# Side-chain replacements in a minibinder against a Clostridium HNH protein

The binder covers a surface on which two neighbouring loops present nonpolar and aromatic side chains, next to strands and helices rich in charged residues and histidines. This surface belongs to an HNH endonuclease signature motif containing protein from Clostridium, and the sequence used may be a single domain of it.

Target sequence: MARIRSCGYCGKLHRTNEICDKKPKRRESYGEDVKKQMAFYSTSKWQKLREFVKRDNNYMCLVCREIGGISYADAVHHIVPINEDWELRDEIDNLIPVCDFHHSEIHKRNINNKEKLKKFITELRNKN

Starting sequence of the 87-residue binder: EYFKDLYKRAYAQIKKIYRKYKDRLKYNKDFRKAYRELKQSKKYAKEAPNSEEFKELFRYLMKLFKRLKKLIRRYLGRRRYRRYRDR

Computed backbone of the complex, before any changes:
Amino acid sequence: MARIRSCGYCGKLHRTNEICDKKPKRRESYGEDVKKQMAFYSTSKWQKLREFVKRDNNYMCLVCREIGGISYADAVHHIVPINEDWELRDEIDNLIPVCDFHHSEIHKRNINNKEKLKKFITELRNKN
Amino acid sequence: EYFKDLYKRAYAQIKKIYRKYKDRLKYNKDFRKAYRELKQSKKYAKEAPNSEEFKELFRYLMKLFKRLKKLIRRYLGRRRYRRYRDR
């Protein structure tokens, strides 16, 4: 039986395993792979690599650039996701700077390799 | 040559965004500051900087672009990506 304690969020007595509606919700599904990814993203090595990729690309979204536009690179995206190939997590060729719009589009379309990315960019060029 | 073109294009895009939101954000101090910084970059650009200086001017405008987008997203209540933490 879980212990009864005064809750630091709501001030009421309840069991430590009870869900308190005043307690901030934790992210769900913190499996071992998620924990490993979160640890990697927290390292100073990753922060320096991310800044290098953004600066080396003059802070431009790569997708915008390839279609003749200019937008700020809000994120550095792994073309092949970390959970699909851990060994590519710090490979420069697997990292692209992208704006929030194209980052969202890449995820929605499940663009998870270089060939799909090239096809996506080609399709965007043709719509112009 | 390359960075001069990029600078000019970035300047035009930021000015366009500024004009689009100016009536809604005209009293926002950071919004007005962003426009002053944009105009200051043009003053420097007219002093005929070399290619490396235009590269730095372009990077400056890209960081300005970031701040302007952040202000507008705050005003409009924008979406966030919550699947990763690589930002």

All structures here, and all verdicts on whether binding strengthens, weakens or holds, come from computation rather than measurement.

At the start, the binder's first and third helices lie against the target loops spanning Asn58 to Met60 and Gly68 to Tyr72, while its C-terminal tail reaches target Tyr41 and His103. Each variant is compared with the parent sequence, meaning the best design up to that point.

## A10P+F58S

Predicted affinity falls sharply with A10P+F58S. In the parent sequence, binder Ala10 rests against target Ile70, and binder Phe58 against target Asn58, Met60 and Ile70. The variant cannot be placed reliably on the target. Proline may distort the first helix, and serine removes a broad nonpolar surface, so either replacement could be responsible.

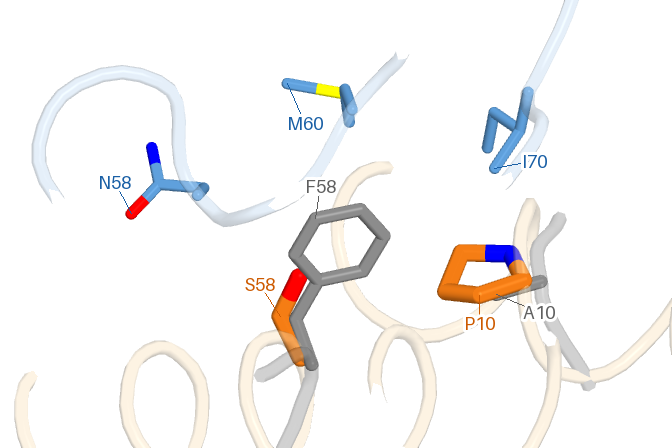
A10P+F58S is laid onto the parent pose near target Asn58, Met60 and Ile70, with old side chains gray, new ones orange and target residues blue. The close-ups each come from a single predicted structure, whose polar contacts are dashed; only those that persist from model to model count as bonds in the text.

## F58S+F65S

F58S+F65S brings a large predicted loss. Binder Phe58 gives up its contacts with target Asn58, Met60 and Ile70, and binder Phe65 its contact with target Ser71. Neither serine finds a lasting partner, and the binder adopts a different pose. Small polar groups probably cannot fill the space the rings leave, although the share of each replacement is unresolved.

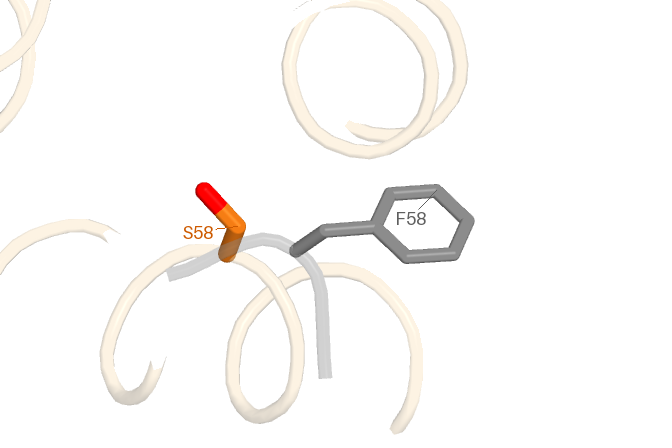
F58S is shown with the parent binder laid onto the new pose.

## R59Q

R59Q leaves predicted affinity about level. Binder Arg59 hydrogen-bonds to target Asn58 and the backbone of target Arg55 and lies against target Tyr59, whereas glutamine only grazes target Asn58. The arginine also holds its positive charge near that of target Arg55, so relief of repulsion may offset the lost bonds. The replacement is not kept.

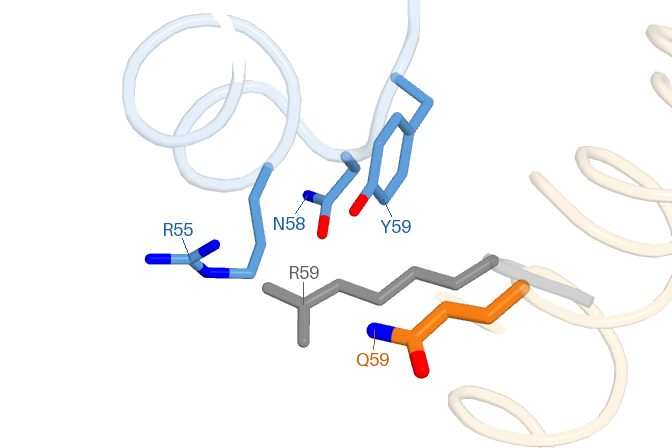
R59Q is shown beside target Arg55, Asn58 and Tyr59.

## M62E

M62E is predicted to diminish binding greatly. Binder Met62, on the third helix, spans both target loops, touching Tyr59, Met60, Ile70, Ser71 and Tyr72. With glutamate there, no dependable bound arrangement emerges. The likely reason is the cost of stripping water from a carboxylate and burying it in a largely nonpolar site with no countercharge.

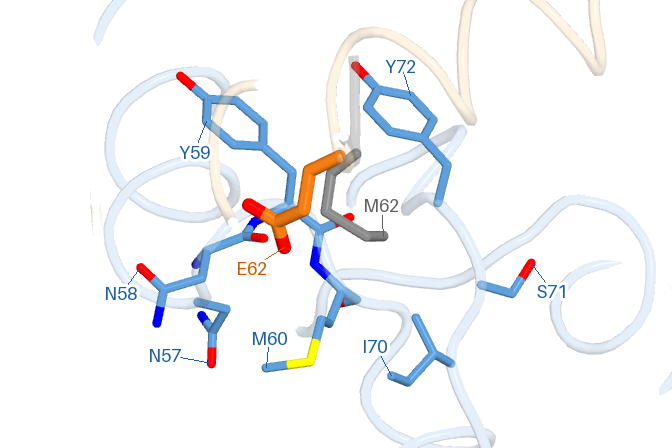
M62E is laid onto the parent pose among target Tyr59, Met60, Ile70, Ser71 and Tyr72.

## M62A+K69Q

A large predicted loss follows M62A+K69Q. Alanine is too short to reproduce the reach of binder Met62, and glutamine lacks the charge of binder Lys69, which forms a salt bridge with target Asp74 and a hydrogen bond to target Ser71. The variant's position on the target is uncertain. An emptied site between the loops is a plausible cause, but the alanine is not tested alone.

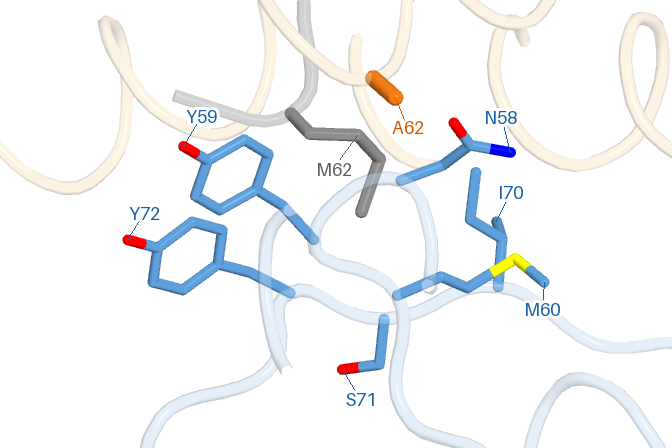
M62A is shown with target Asn58, Tyr59, Met60, Ile70, Ser71 and Tyr72.

## Y81F+R85M

With Y81F+R85M, predicted binding is essentially unchanged. Neither tail position holds a persistent target contact before or after, which may explain the tolerance. The pose shifts and brings binder Lys66 near the like charge of target Lys54, at no evident net cost. The starting design remains the parent sequence.

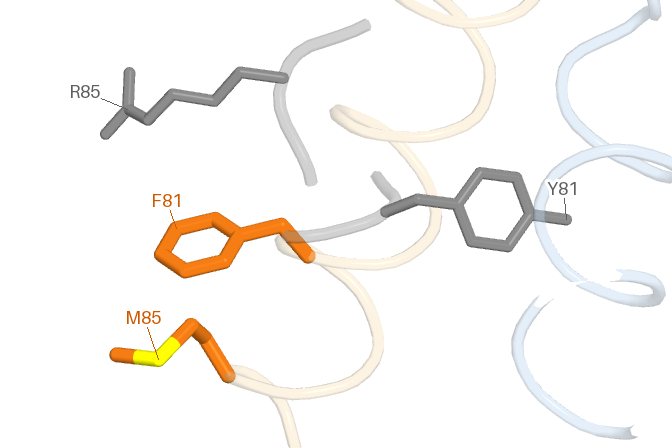
Y81F+R85M is shown with the parent binder superposed on the new pose.

## Y2F+D86N

Predicted affinity falls with Y2F+D86N. Binder Tyr2 lightly brushes target Met60 and Arg65, and phenylalanine loses even that. In the tail, binder Asp86 lies against target Tyr41, while the asparagine instead makes a backbone hydrogen bond to target Arg50. The missing hydroxyl or the missing negative charge could each account for the decline.

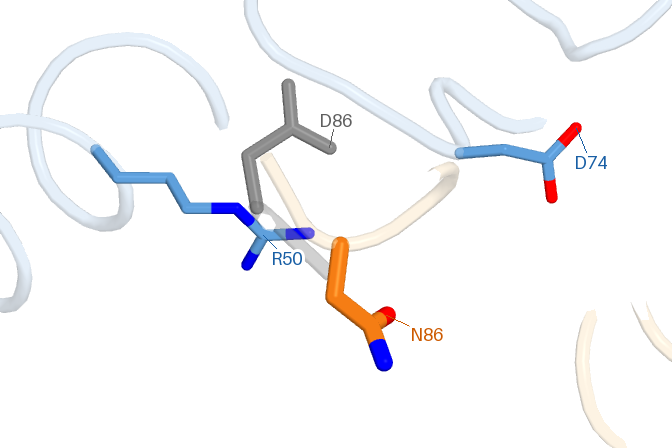
D86N appears near target Arg50 and Asp74, with the parent binder laid onto the new pose.

## F3T+R83A

F3T+R83A is predicted to diminish binding severely. Binder Phe3 sits against target Asn58, and binder Arg83 makes only glancing contact with target His107. Both contacts disappear and the pose shifts. The phenylalanine, having the firmer contact, is the likelier cause, perhaps because its ring helps seat the first helix.

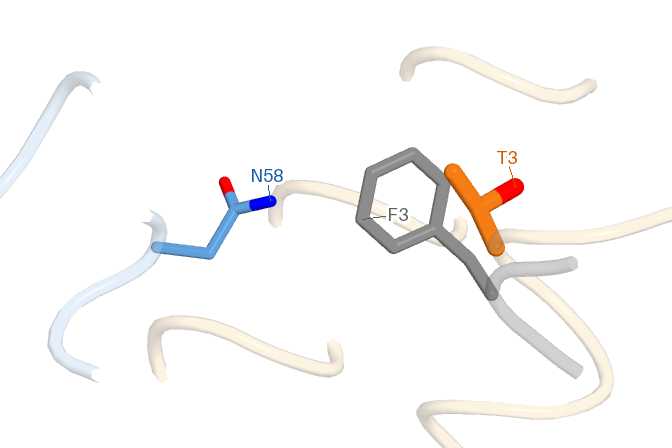
F3T is shown beside target Asn58.

## F3N+R85W

For F3N+R85W, the predicted loss is large. Binder Asn3 fails to retain the contact with target Asn58, and the pose moves. Binder position 85 has no regular partner as either arginine or tryptophan. The shared removal of Phe3 in this variant and the previous one suggests that the ring matters, although neither isolates it.

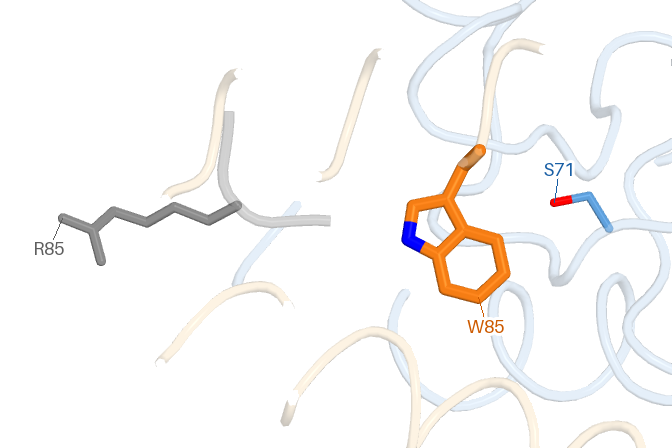
R85W appears near target Ser71, with the parent binder laid onto the new pose.

## R73K+R87Q

Predicted affinity holds roughly steady with R73K+R87Q. The salt bridge from binder Arg73 to target Asp100 dwindles to a faint contact with lysine, and binder position 87 loses its slight contacts with target Arg50 and Ala75 as the pose shifts. Neither arginine seems essential in this parent sequence, which is retained.

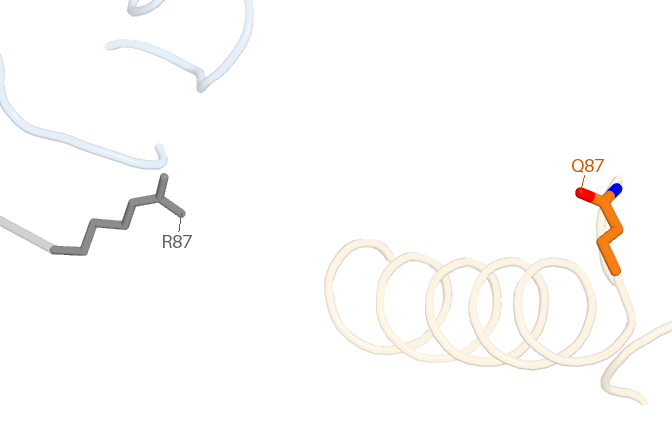
R87Q is shown with the parent binder overlaid on the new pose.

## K69T+R85Q

K69T+R85Q gives neither a clear predicted gain nor a loss. Threonine drops the bonds that binder Lys69 makes to target Ser71 and Asp74, and binder position 85 stays unengaged. Binder Lys66 now pairs with target Asp74, and binder Lys63 hydrogen-bonds to target Tyr59. Neighbouring lysines may thus compensate for one another. Neither replacement is adopted.

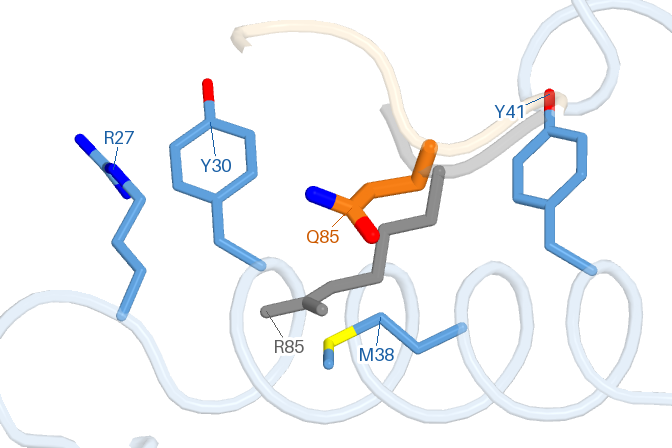
R85Q is shown with target Arg27, Tyr30, Met38 and Tyr41.

## M62I+R73Y

M62I+R73Y is predicted to preserve binding. Binder Ile62 touches the same target residues as methionine, from Tyr59 and Met60 across to Ile70, Ser71 and Tyr72. Binder Tyr73 forfeits the salt bridge to target Asp100, while the tail gains contacts with target His77, Phe101 and Ser104. Set beside glutamate and alanine, isoleucine suggests that position 62 needs nonpolar bulk more than methionine itself. The parent sequence is unchanged.

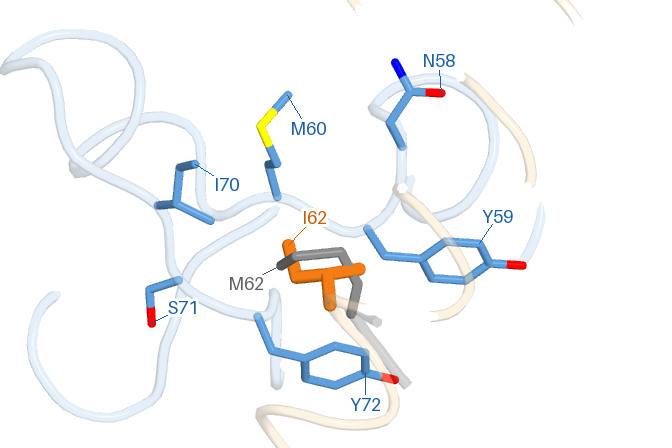
M62I is shown among target Asn58, Tyr59, Met60, Ile70, Ser71 and Tyr72.

## K66H

Predicted affinity rises with K66H. Both lysine and histidine at binder position 66 lie against target Tyr72. A compact, mostly neutral ring may suit that aromatic neighbour better than a flexible charged chain, though the contacts alone do not explain the gain. The salt bridges from binder Lys69 and Arg73 to target Asp74 and Asp100 are lost, a further sign that they contribute little. This variant becomes the parent sequence.

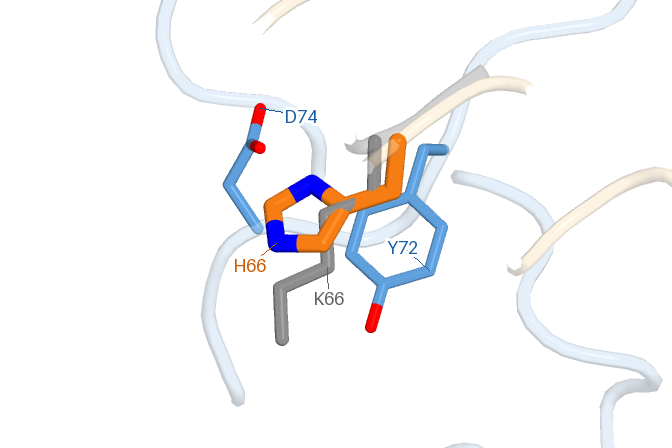
K66H is shown beside target Tyr72 and Asp74.

## K55Q+K69N

K55Q+K69N is predicted to boost binding. Where binder Lys55 only skims target Asn58, glutamine forms a hydrogen bond with it; an amide can both donate and accept such bonds, making it a natural partner for asparagine. Binder Asn69 gives up a marginal contact with target Ser71, and the tail adds contacts with target Asp100, Phe101 and His107. The new hydrogen bond is an attractive explanation, but the two replacements cannot be separated. Both join K66H in the parent sequence.

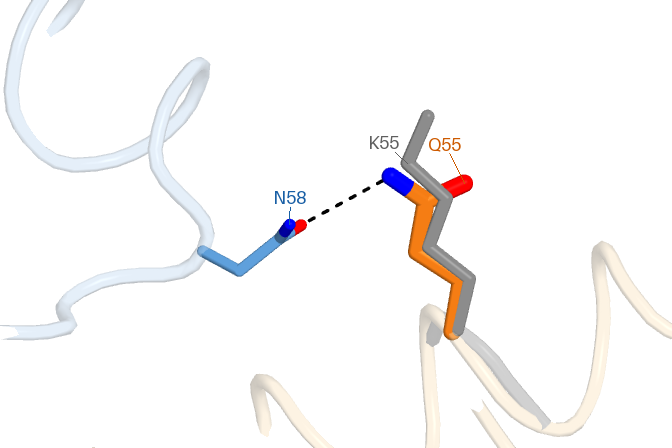
K55Q is shown beside target Asn58.

## F58Y

With F58Y, predicted affinity falls steeply. Binder Tyr58 gains a hydrogen bond to the backbone of target Asn58 but loses the phenylalanine's contact with target Met60. The pose shifts, and binder Leu6 and Arg9 no longer rest on target Ile70. Accommodating a single hydroxyl appears to disturb the surrounding fit by more than the new bond repays.

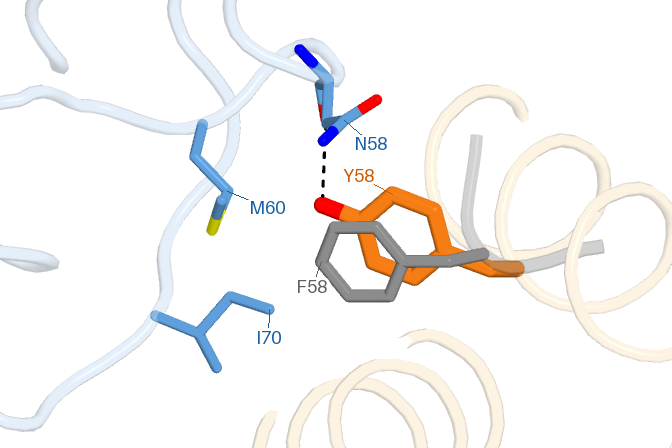
F58Y is shown with target Asn58, Met60 and Ile70.

## Q55L+R87D

Q55L+R87D produces a large predicted loss. Leucine cannot make the side-chain hydrogen bond from binder Gln55 to target Asn58. In this parent sequence, binder Arg87 contacts target Arg50 and Ala75 and forms a salt bridge with target Asp100; aspartate instead hydrogen-bonds to target Tyr41, His77, His78, His103 and His107. Binder Phe3 also leaves target Asn58, and binder Glu56 loses its salt bridge to target Arg55. The new tail bonds evidently fail to compensate, and either replacement may be at fault.

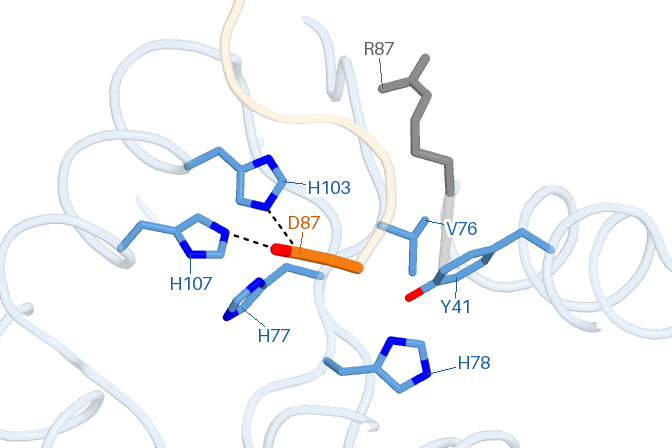
R87D appears with target Tyr41, His77, His78, His103 and His107, with the parent binder laid onto the new pose.

## F65L+R85T

Little changes in predicted affinity with F65L+R85T. Binder Phe65 is by now only at the edge of target Ile70, Ser71 and Tyr72, and leucine makes no sustained contact. Binder Thr85 loses the arginine's contact with target Tyr41, and binder Tyr81 leaves target Asp100 and Phe101. These contacts appear dispensable, but the variant is not carried forward.

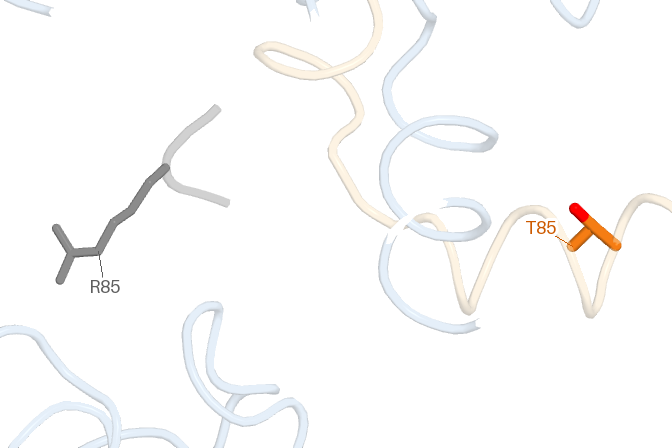
R85T is shown with the parent binder superposed on the new pose.

## R9D+F58W

R9D+F58W is predicted to diminish binding greatly. Aspartate loses both the hydrogen bond from binder Arg9 to the backbone of target Gly68 and the contact with target Ile70. Binder Trp58 still touches target Asn58, Met60 and Ile70 and adds a hydrogen bond to the Asn58 backbone, yet the pose shifts and binder Leu6 parts from target Met60 and Ile70. The larger ring may crowd its neighbour, though the charge reversal could matter as much.

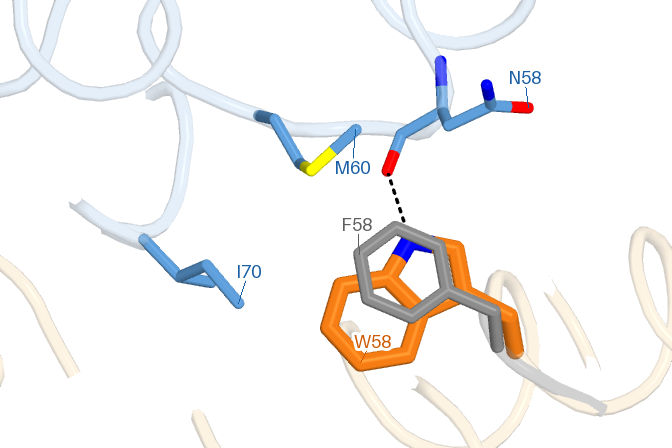
F58W is shown with target Asn58, Met60 and Ile70.

## L6A+Y84Q

Predicted affinity falls far with L6A+Y84Q. Binder Leu6 covers target Met60 and Ile70, whereas alanine scarcely reaches the latter. Binder Tyr84 lies against target His103 and His107, and glutamine holds neither. Hydrogen bonds from binder Gln13 and Lys63 also disappear. Each replacement removes nonpolar contact surface, so both may contribute.

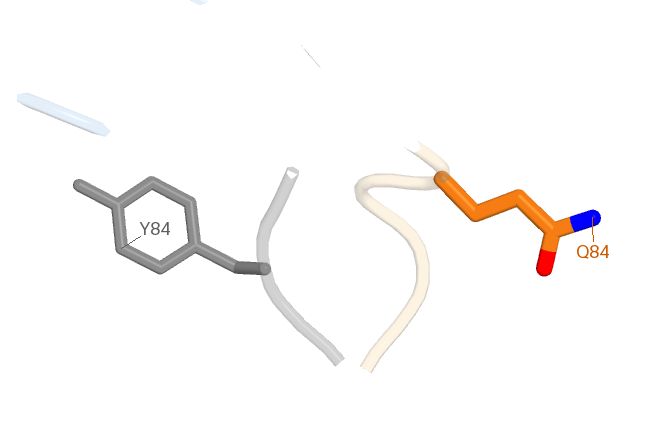
Y84Q is shown with the parent binder overlaid on the new pose.

## K55Q+K66H+K69N

The best design overall carries K55Q+K66H+K69N. It shows a large predicted gain over the starting design, and its interface is modelled with confidence.

Final sequence: EYFKDLYKRAYAQIKKIYRKYKDRLKYNKDFRKAYRELKQSKKYAKEAPNSEEFQELFRYLMKLFHRLNKLIRRYLGRRRYRRYRDR

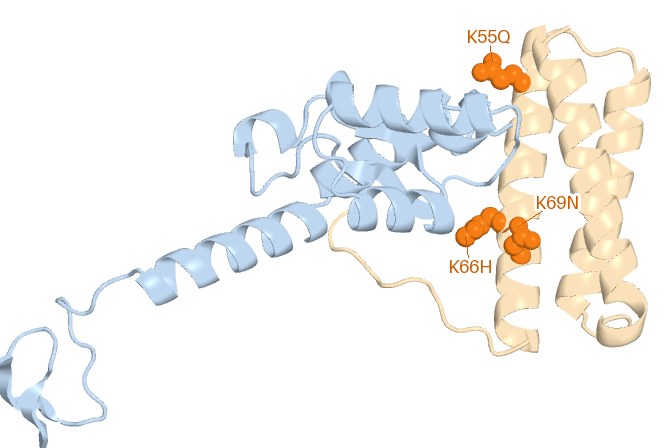
The whole final complex is shown with the target pale blue, the binder pale orange and the side chains of K55Q+K66H+K69N as orange spheres.

## What this target wants from a binder

The predictions favor a closely fitted nonpolar core over target Met60 and Ile70. The firmest evidence concerns binder positions 58 and 62, where single replacements cause large predicted losses. Position 58 does best with phenylalanine, and even tyrosine is a poor substitute. Position 62 suits a bulky nonpolar side chain such as methionine or isoleucine. Paired replacements suggest, less conclusively, keeping binder Phe3 against target Asn58, binder Leu6 against target Met60 and Ile70, and binder Arg9 at the backbone of target Gly68.

Around this core, the predictions favor histidine at binder position 66 beside target Tyr72, and glutamine at position 55 bonded to target Asn58, tested together with asparagine at 69. Binder positions 59, 65, 73, 81 and 85 tolerate at least some change, and the salt bridges from positions 69 and 73 appear expendable. In the tail, binder Tyr84, Asp86 and Arg87 contact the target in the final model and are prudent to keep, although their individual contributions are unresolved.

The changes to avoid are a buried negative charge at position 62, a hydroxyl on the ring at 58 and, probably, smaller core side chains, an oversized ring at 58 or proline in the first helix. On this surface, an added hydrogen bond is not expected to improve binding if it displaces the nonpolar core.